# A nanobody against acylphosphatase

The target is acylphosphatase from a Nitrospirota bacterium.

Target sequence: MEKSRAHIFVSGVVQGVFYRASVVSEADRIGGIAGWGRNLRDGRVEIVCEGDRGKVDKLVTWLWKGPEHAQVTDVEVAWKKATGEFSNFDIRL

Starting nanobody, numbered sequentially along the chain: QVQLVESGGGLVQPGGSLRLSCAASGISIGDQVMGWYRQAPGKQRELVARSVGNEFTNYADSVKGRFTISRDNDKSTVYLQMNSLKPEDTAVYYCNIHDWRLRYGPSRKSWGQGTQVTVSS

Computed backbone of the complex, before any changes:
């Protein structure tokens, strides 16, 4: 099965609410997803991840919900060719 | 080409009900994020209700318990049932689709033209 790569931007009240840590936890729960998430200076969360398309789709669906105190207003996704460069899922600064 | 057409708006008394419809063409709605937004004069457009595929829904606090979003995938239509309407619900209501299930490339948003809901005695 071909690996997919998603480059994602999440908008809303998504910083200071454990969003990035929750993304790592959810990616781990789904399994088979590697990549990273970081806070942007404009208040968004940026995520780049790779995995089987169905698993990445589950993560993207969850991103609209987020952790309890997040208020997600938008999730923008760009699909790209996977590079295979990731071995785990990290938080980046 | 994705097109969204809202209908079902109108004038209603406080406490009344309306059902809005949003017919989509050019896309399957089953997997997509569909939403209803509203914009009152002089205010910013705000989320009313969102349906994230068949997985879950979100509602603005101001409409919880009164409004229900639903979809009929066979008819490519999303609905907003609005009960117990209040004057503060008066706004233009817009349907939105966020097409994110592409093979490659960026997700896209499409909006309908809007339908007026007026709650007044």
């Amino acid at each position: 099965m071909e690996k997919s790569r998603a480059h994602i931007f999440v908008s809303g009240v998504v910083q200071g609410v454990f969003y990035r840590a929750s993304v790592v936890s959810e990616a781990d729960r789904i399994g088979g997803i590697a990549g990273w998430g970081r806070n942007l200076r404009d208040g968004r969360v940026e995520i780049v991840c790779e995995g089987d398309r169905g698993k990445v789709d589950k993560l993207v669906t969850w991103l609209w919900k987020g952790p309890e105190h997040a208020q997600v207003t938008d999730v923008e996704v760009a699909w790209k060719k996977a590079t295979g460069e990731f071995s785990n899922f990290d938080i980046r600064l | 080409q994705v097109q969204l057409v809202e209908s079902g708006g109108g004038l209603v008394q406080p406490g009344g009900s309306l059902r809005l419809s949003c017919a989509a063409s050019g896309i399957s709605i089953g997997d997509q994020v569909m939403g209803w937004y509203r914009q009152a004069p002089g205010k910013q457009r705000e989320l009313v209700a969102r349906s994230v595929g068949n997985e879950f829904t979100n509602y603005a606090d101001s409409v919880k318990g009164r409004f229900t979003i639903s979809r009929d995938n066979d008819k490519s239509t999303v609905y907003l049932q609005m009960n117990s309407l209040k004057p503060e619900d008066t706004a233009v209501y817009y349907c939105n689709i966020h097409d994110w299930r592409l093979r490659y490339g960026p997700s896209r948003k499409s909006w309908g033209q809007g339908t007026q809901v007026t709650v007044s005695s």

All structures and binding changes here come from computational prediction, not measurement.

## F56Y + W100M

Given F56Y + W100M, the variant is expected to bind better than the starting design. In CDR2, Y56 stays against the target's helix at T61 and K65, trading W64 for W62. In CDR3, W100 lay against target D57, V60 and W79, whereas M100 reaches W64, V75 and V77 and keeps the backbone hydrogen bond to W79. A flexible methionine may suit this hydrophobic patch between helix and strand, though neither substitution is tested alone.

Nearby, binder R101 gains a backbone hydrogen bond to target R53 and sheds an unfavorable charge contact with it, while binder H98 loses its hydrogen bond to target D74. This variant becomes the running best.

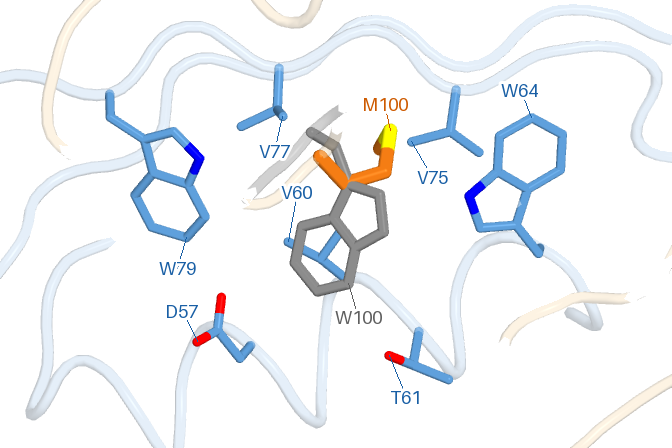
W100M with target D57, V60, T61, W64, V75, V77 and W79; the old side chain is gray, the new one orange and the target blue. Each close-up shows one of several predicted models, with close polar atoms joined by dashes; only those that persist from model to model count as bonds in the text.

## G105L

Under G105L, predicted binding is much worse. G105 in CDR3 hydrogen-bonds backbone to backbone with W79 on the target's strand, and with leucine the complex cannot be placed reliably. Glycine probably allows a close approach or a backbone shape that a side chain obstructs, so it stays.

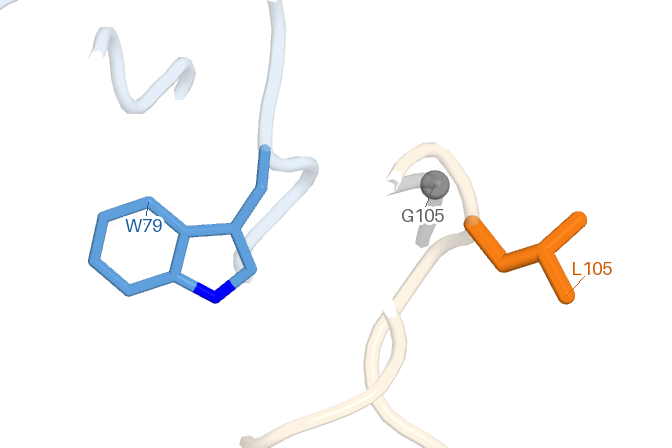
G105L beside target W79.

## S107N

For the S107N variant, we'd expect binding far weaker than the running best's. Binder S107 continues the backbone pairing at target V77, rests against that residue and makes a further hydrogen bond to its backbone. Asparagine yields no dependable model of the complex. It is also polar, but may be too long for the spot serine fills.

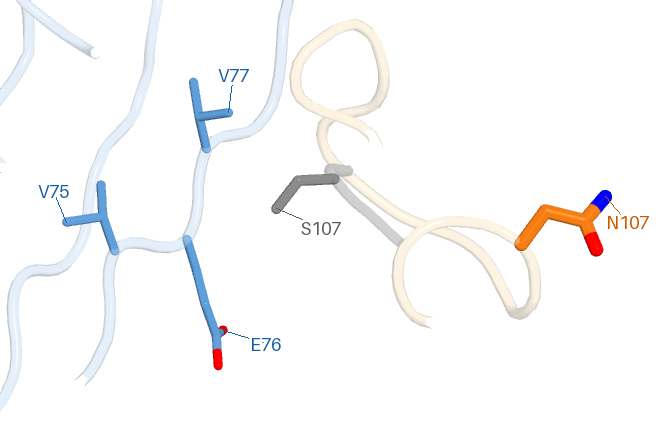
S107N laid onto the earlier design's pose, with target V75, E76 and V77.

## Y104I + S107W

The model says Y104I + S107W greatly weakens the interface. Binder Y104 lay along target K80 and K81, and S107 held the strand at V77; the variant has no trustworthy bound arrangement. Since even asparagine fails at 107, tryptophan is a likely culprit, but losing the ring at 104 could contribute.

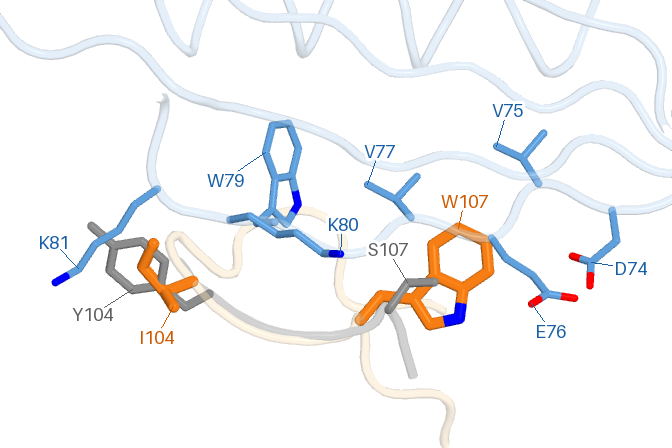
S107W and Y104I with target D74 through V77 and W79 through K81.

## V52I + Y56F + G105H

Judged against the running best, the V52I + Y56F + G105H variant's predicted hold is far looser. Binder V52 touched target W64, Y56 covered the helix and G105 paired with W79, but the new complex is too uncertain to read. The starting design accommodated F56 and V52I is conservative, so I suspect the loss of glycine most.

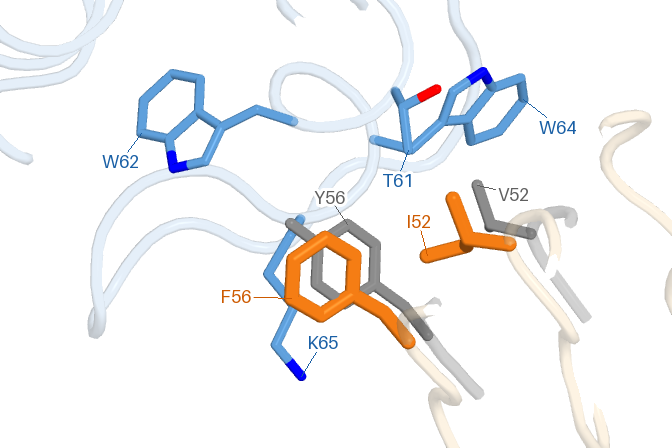
Y56F and V52I with target T61, W62, W64 and K65.

## L102P

Given L102P, the variant is expected to surpass the running best. L102 in CDR3 offered only a backbone hydrogen bond to target R53. Proline keeps it and adds contact with target W79, while the backbone of binder R103 now also bonds to R53. Proline rings sit well against aromatic faces, and the restricted backbone may help hold the loop in shape. L102P is carried forward.

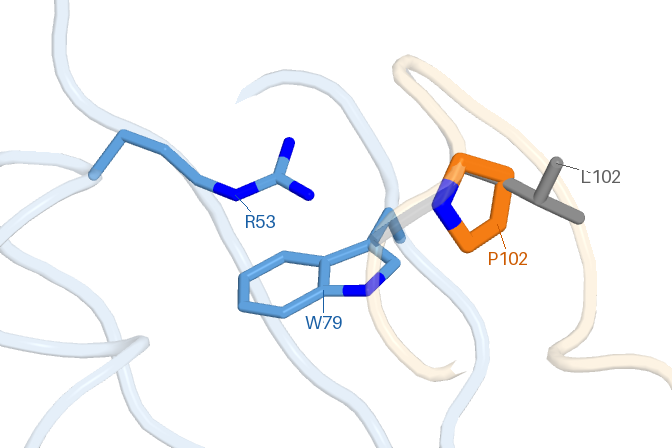
L102P with target R53 and W79.

## D31G + H98K + K109R

Under D31G + H98K + K109R, predicted binding is better. Like the histidine before it, K98 in CDR3 touches target W64 and hydrogen-bonds to the V75 backbone, but it adds salt bridges to D74 and E76. A long, positive side chain is a natural match for this acidic stretch of strand.

Binder R109 keeps the lysine's salt bridge to target D74, and position 31 in CDR1 makes no consistent contact either way. K98 is the plausible contributor, though it is not isolated. All three substitutions join the running best.

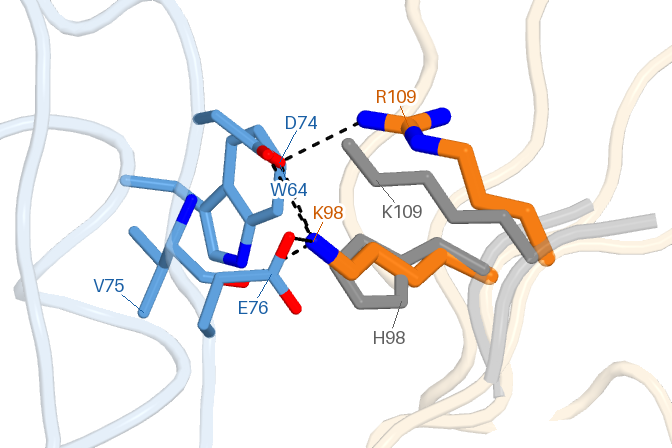
H98K and K109R with target W64, D74, V75 and E76.

## E55D

For the E55D variant, we'd expect binding on par with the running best's. Both acids at this CDR2 position lean against target T61, so the extra length of glutamate seems to matter little. The running best keeps E55.

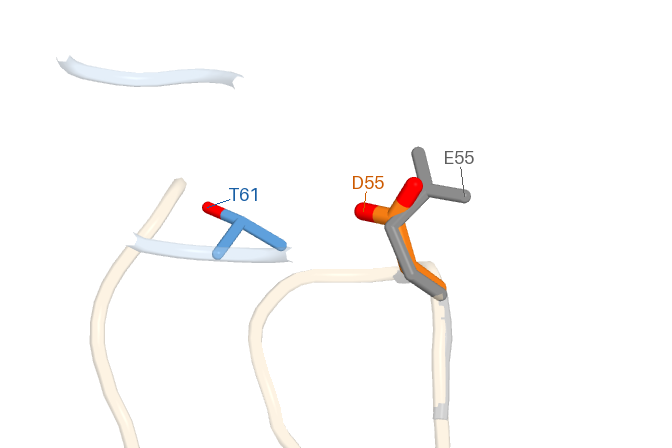
E55D beside target T61.

## K98H + P102I + R109K

The model says K98H + P102I + R109K weakens the interface sharply. Binder H98 still touches target W64, but the salt bridges to D74 and E76 and the hydrogen bond to V75 are gone. I102 keeps the backbone bond to target R53 without reaching W79, and binder R101 loses a hydrogen bond to target T61. K109 still pairs with target D74, so the losses at 98 and 102 are the likelier causes.

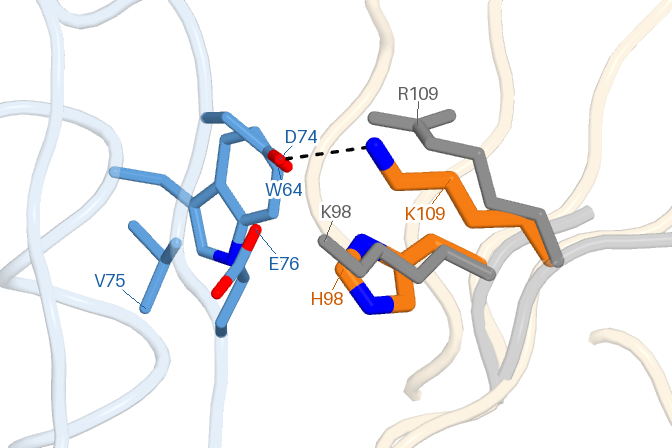
K98H and R109K with target W64, D74, V75 and E76.

## R50Y + Y56W + R109N

Judged against the running best, the R50Y + Y56W + R109N variant has a looser predicted hold. In CDR2, R50 lay against target W64 and hydrogen-bonded to the backbone of V72 and T73. Tyrosine keeps the W64 contact but bonds to the backbone of W64 and V72. Binder W56 adds contact with target W64, while the short, neutral N109 gives up the D74 salt bridge.

Elsewhere, binder L47 meets target T73, but binder E55 leaves target T61 and K98 loses its bond to target V75. The added aromatic contact apparently does not make up for removing positive charge near an acidic strand.

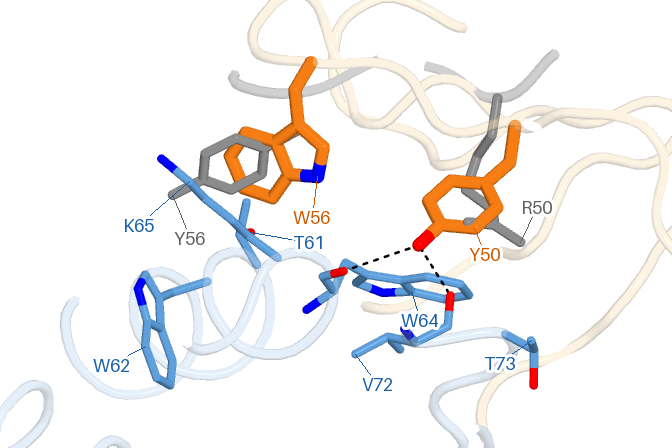
Y56W and R50Y with target T61, W62, W64, K65, V72 and T73.

## P102Y

Given P102Y, the variant is expected to fall far short of the running best. Tyrosine only grazes target W79 and loses the backbone bond to R53. Binder R101 lets go of target D57 and T61, and R103 of target R53, with only a new contact between binder K98 and target E76 in return. Losses among the neighbors suggest that proline organizes this whole turn.

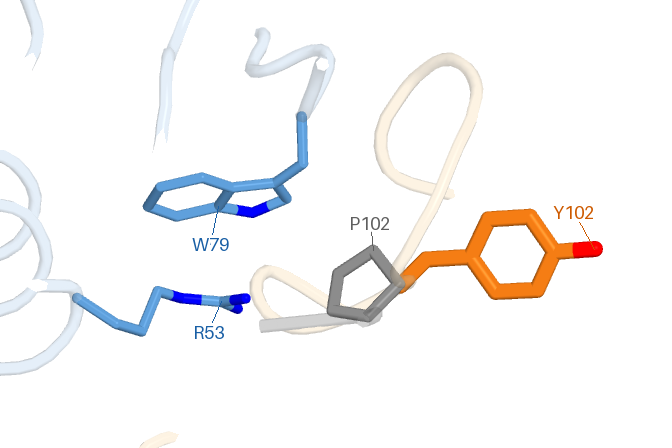
P102Y with target R53 and W79.

## V33F + M100I

Under V33F + M100I, predicted binding is much worse. In CDR1, F33 touches target W64 as valine did. Binder I100 keeps the backbone bond to target W79 but loses methionine's contacts with W64 and V75. Binder R50 gains a bond to the target's W64 backbone, and E55 slips off target T61. The shorter, branched isoleucine may not reach into the patch, although crowding by F33 could also be responsible.

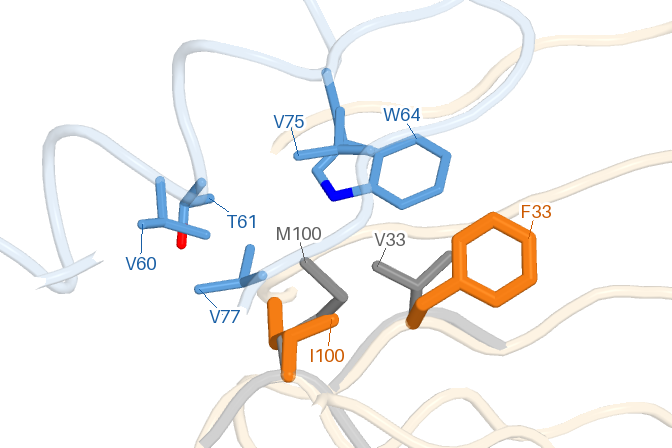
M100I and V33F with target V60, T61, W64, V75 and V77.

## G105R

For the G105R variant, we'd expect far weaker binding than the running best's. The backbone pairing with target W79 disappears, and arginine merely brushes V77 and A78. Binder R101 also loses its hold on target R53, D57 and T61, and its charge now sits unfavorably near R53. A side chain at 105 seems to displace the loop well beyond that position.

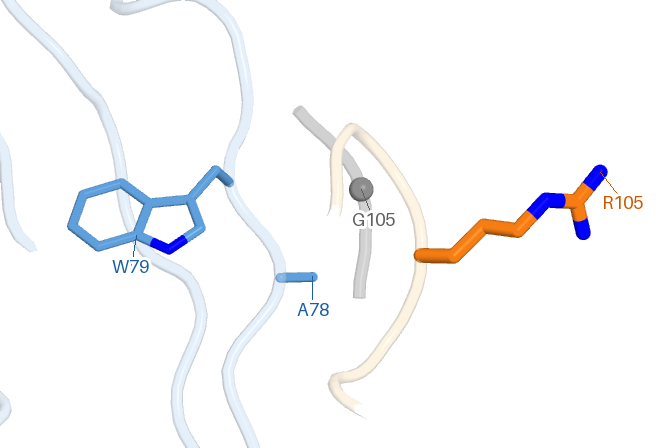
G105R with target A78 and W79.

## M100Y

The model says M100Y greatly weakens the interface. In place of methionine's nonpolar contacts with target W64 and V75, tyrosine lies against V60 and V77 and hydrogen-bonds to W64 and the V75 backbone. Its own backbone bonds to target R53 as well as W79, and binder R103 gains a salt bridge to target E2.

However, binder K98 loses target W64 and V75, and R101 loses its backbone bond to target R53. The rigid, polar-tipped ring may be making its contacts at its neighbors' expense.

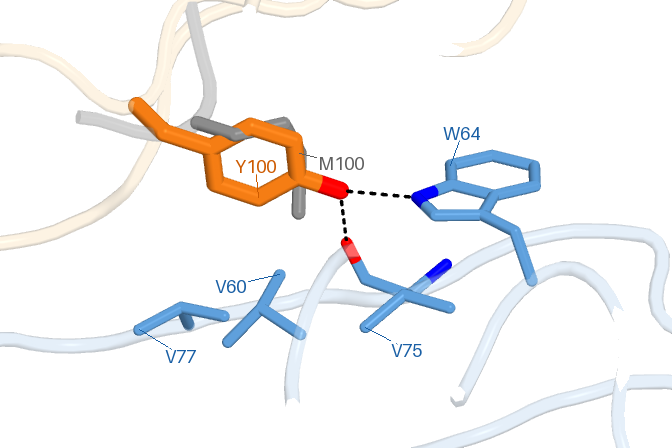
M100Y with target V60, W64, V75 and V77.

## R50W + Y104D

Judged against the running best, the R50W + Y104D variant's predicted grip is far looser. Binder W50 keeps target W64 and the bond to the V72 backbone, but not the bond to T73. D104 leaves target K80 and K81 and only skims W79. As in the R50Y variant, binder L47 meets target T73 and E55 leaves T61.

An acid might seem a good partner for lysines, yet no salt bridge forms. Their hydrocarbon stems may prefer a ring, though either substitution could account for the drop.

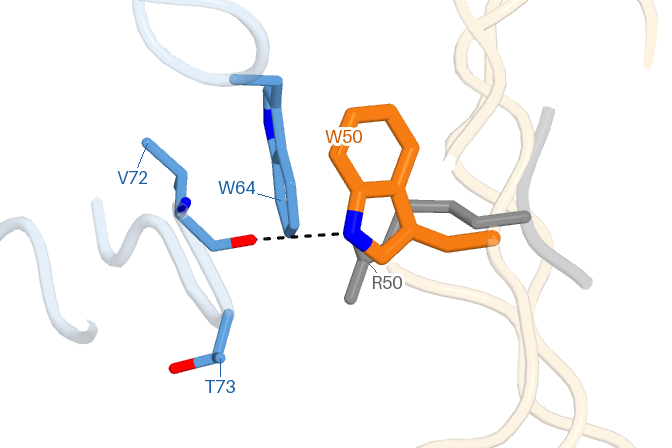
R50W with target W64, V72 and T73.

## Y104W

Given Y104W, the variant is expected to roughly equal the running best in binding. Tryptophan lies along target K80 and K81 just as tyrosine does, which suggests that a flat aromatic face matters more than the hydroxyl. The running best keeps Y104.

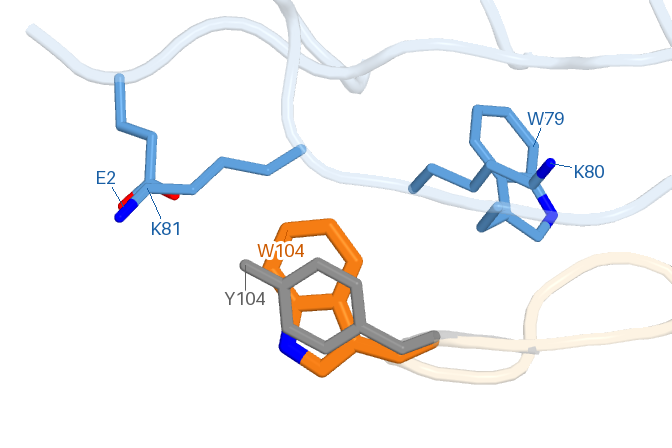
Y104W with target E2, W79, K80 and K81.

## Y56W + P102A + Y104W

Under Y56W + P102A + Y104W, predicted binding is worse. Binder W56 keeps target T61, W62 and K65, and W104 keeps target K80 and K81. A102 retains the backbone bond to target R53 but no longer touches W79. Since Y104W alone is neutral, losing proline's contact and stiffness is the simplest explanation, although W56 may share the cost.

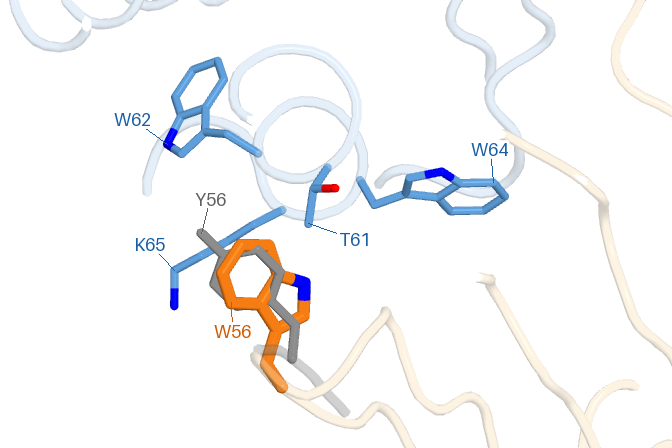
Y56W with target T61, W62, W64 and K65.

## Y56A + K98R + S107H

For the Y56A + K98R + S107H variant, we'd expect binding far below the running best's. No reliable complex emerges. Alanine removes the ring that covered the target's helix, and arginine changes the shape of the charge serving target D74 and E76. Histidine replaces a serine that hydrogen-bonded to target E76 and V77. The earlier failures at 107 make S107H suspect, and leave K98R itself unjudged.

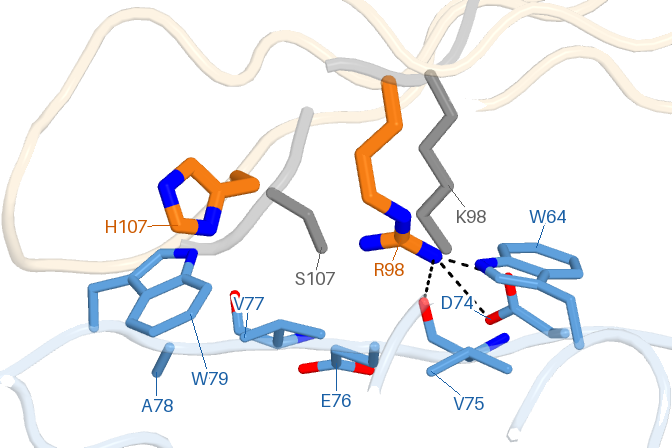
K98R and S107H with target W64 and D74 through W79.

## P106F

The model says P106F leaves the interface about as strong as before. P106 in CDR3 has only glancing contact with target V77 and A78, and phenylalanine settles against A78 without a clear benefit. Unlike its neighbors, this position appears to have room, perhaps because its side chain points away from the paired backbones. P106 stays.

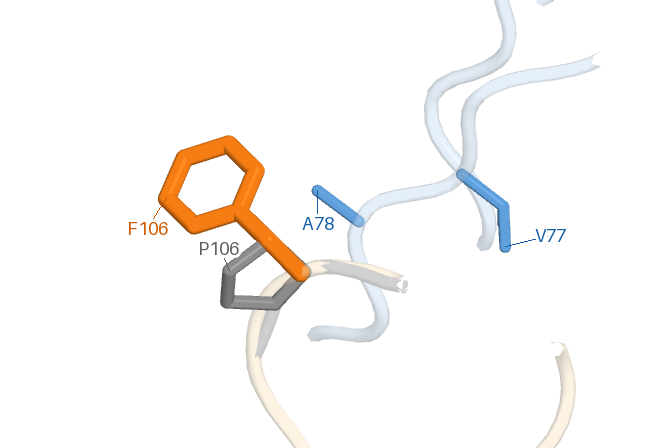
P106F with target V77 and A78.

## The final design

The best design overall carries D31G + F56Y + H98K + W100M + L102P + K109R. It is predicted to bind far better than the starting nanobody, with a confidently modelled interface.

Final sequence: QVQLVESGGGLVQPGGSLRLSCAASGISIGGQVMGWYRQAPGKQRELVARSVGNEYTNYADSVKGRFTISRDNDKSTVYLQMNSLKPEDTAVYYCNIKDMRPRYGPSRRSWGQGTQVTVSS

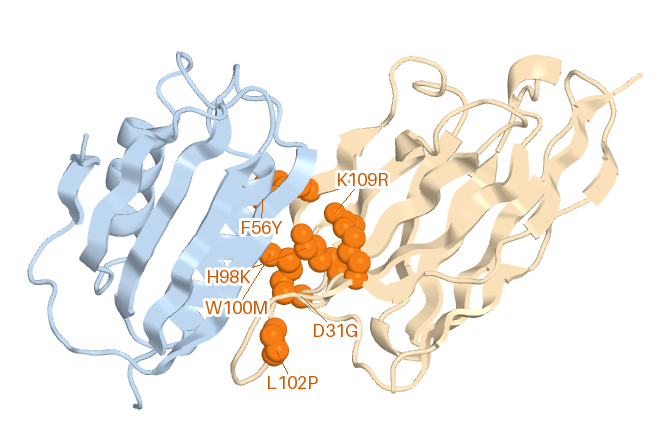
The final complex, with the target pale blue, the binder pale orange and the side chains that differ from the start as orange spheres.

## What this target wants

The predictions favor a CDR3 that pairs backbone to backbone with the target's strand at V77 and W79. That calls for glycine at binder 105 and a small serine at 107; every variant with something larger at either position fares far worse. Proline at 102 is favored for meeting target W79 and presenting the backbone of binder 101 to 103 to target R53.

Target W64 is the hydrophobic center, surrounded by binder V33, R50, V52, K98 and M100. Flexible methionine is preferred at 100, and variants with a ring or a branched side chain there do less well. The target's acidic D74 and E76 appear to want long positive side chains, supplied by K98 and R109, while binder R50 reaches the target backbone at V72 and T73.

On the flanks, the predictions favor tyrosine at binder 56 against the target's helix, and tyrosine or tryptophan at 104 along target K80 and K81. Positions 55 and 106 tolerate the substitutions tried. They argue against bulk at 105 or 107 and against replacing P102 and, less certainly, against aromatics at 50 or an acid at 104.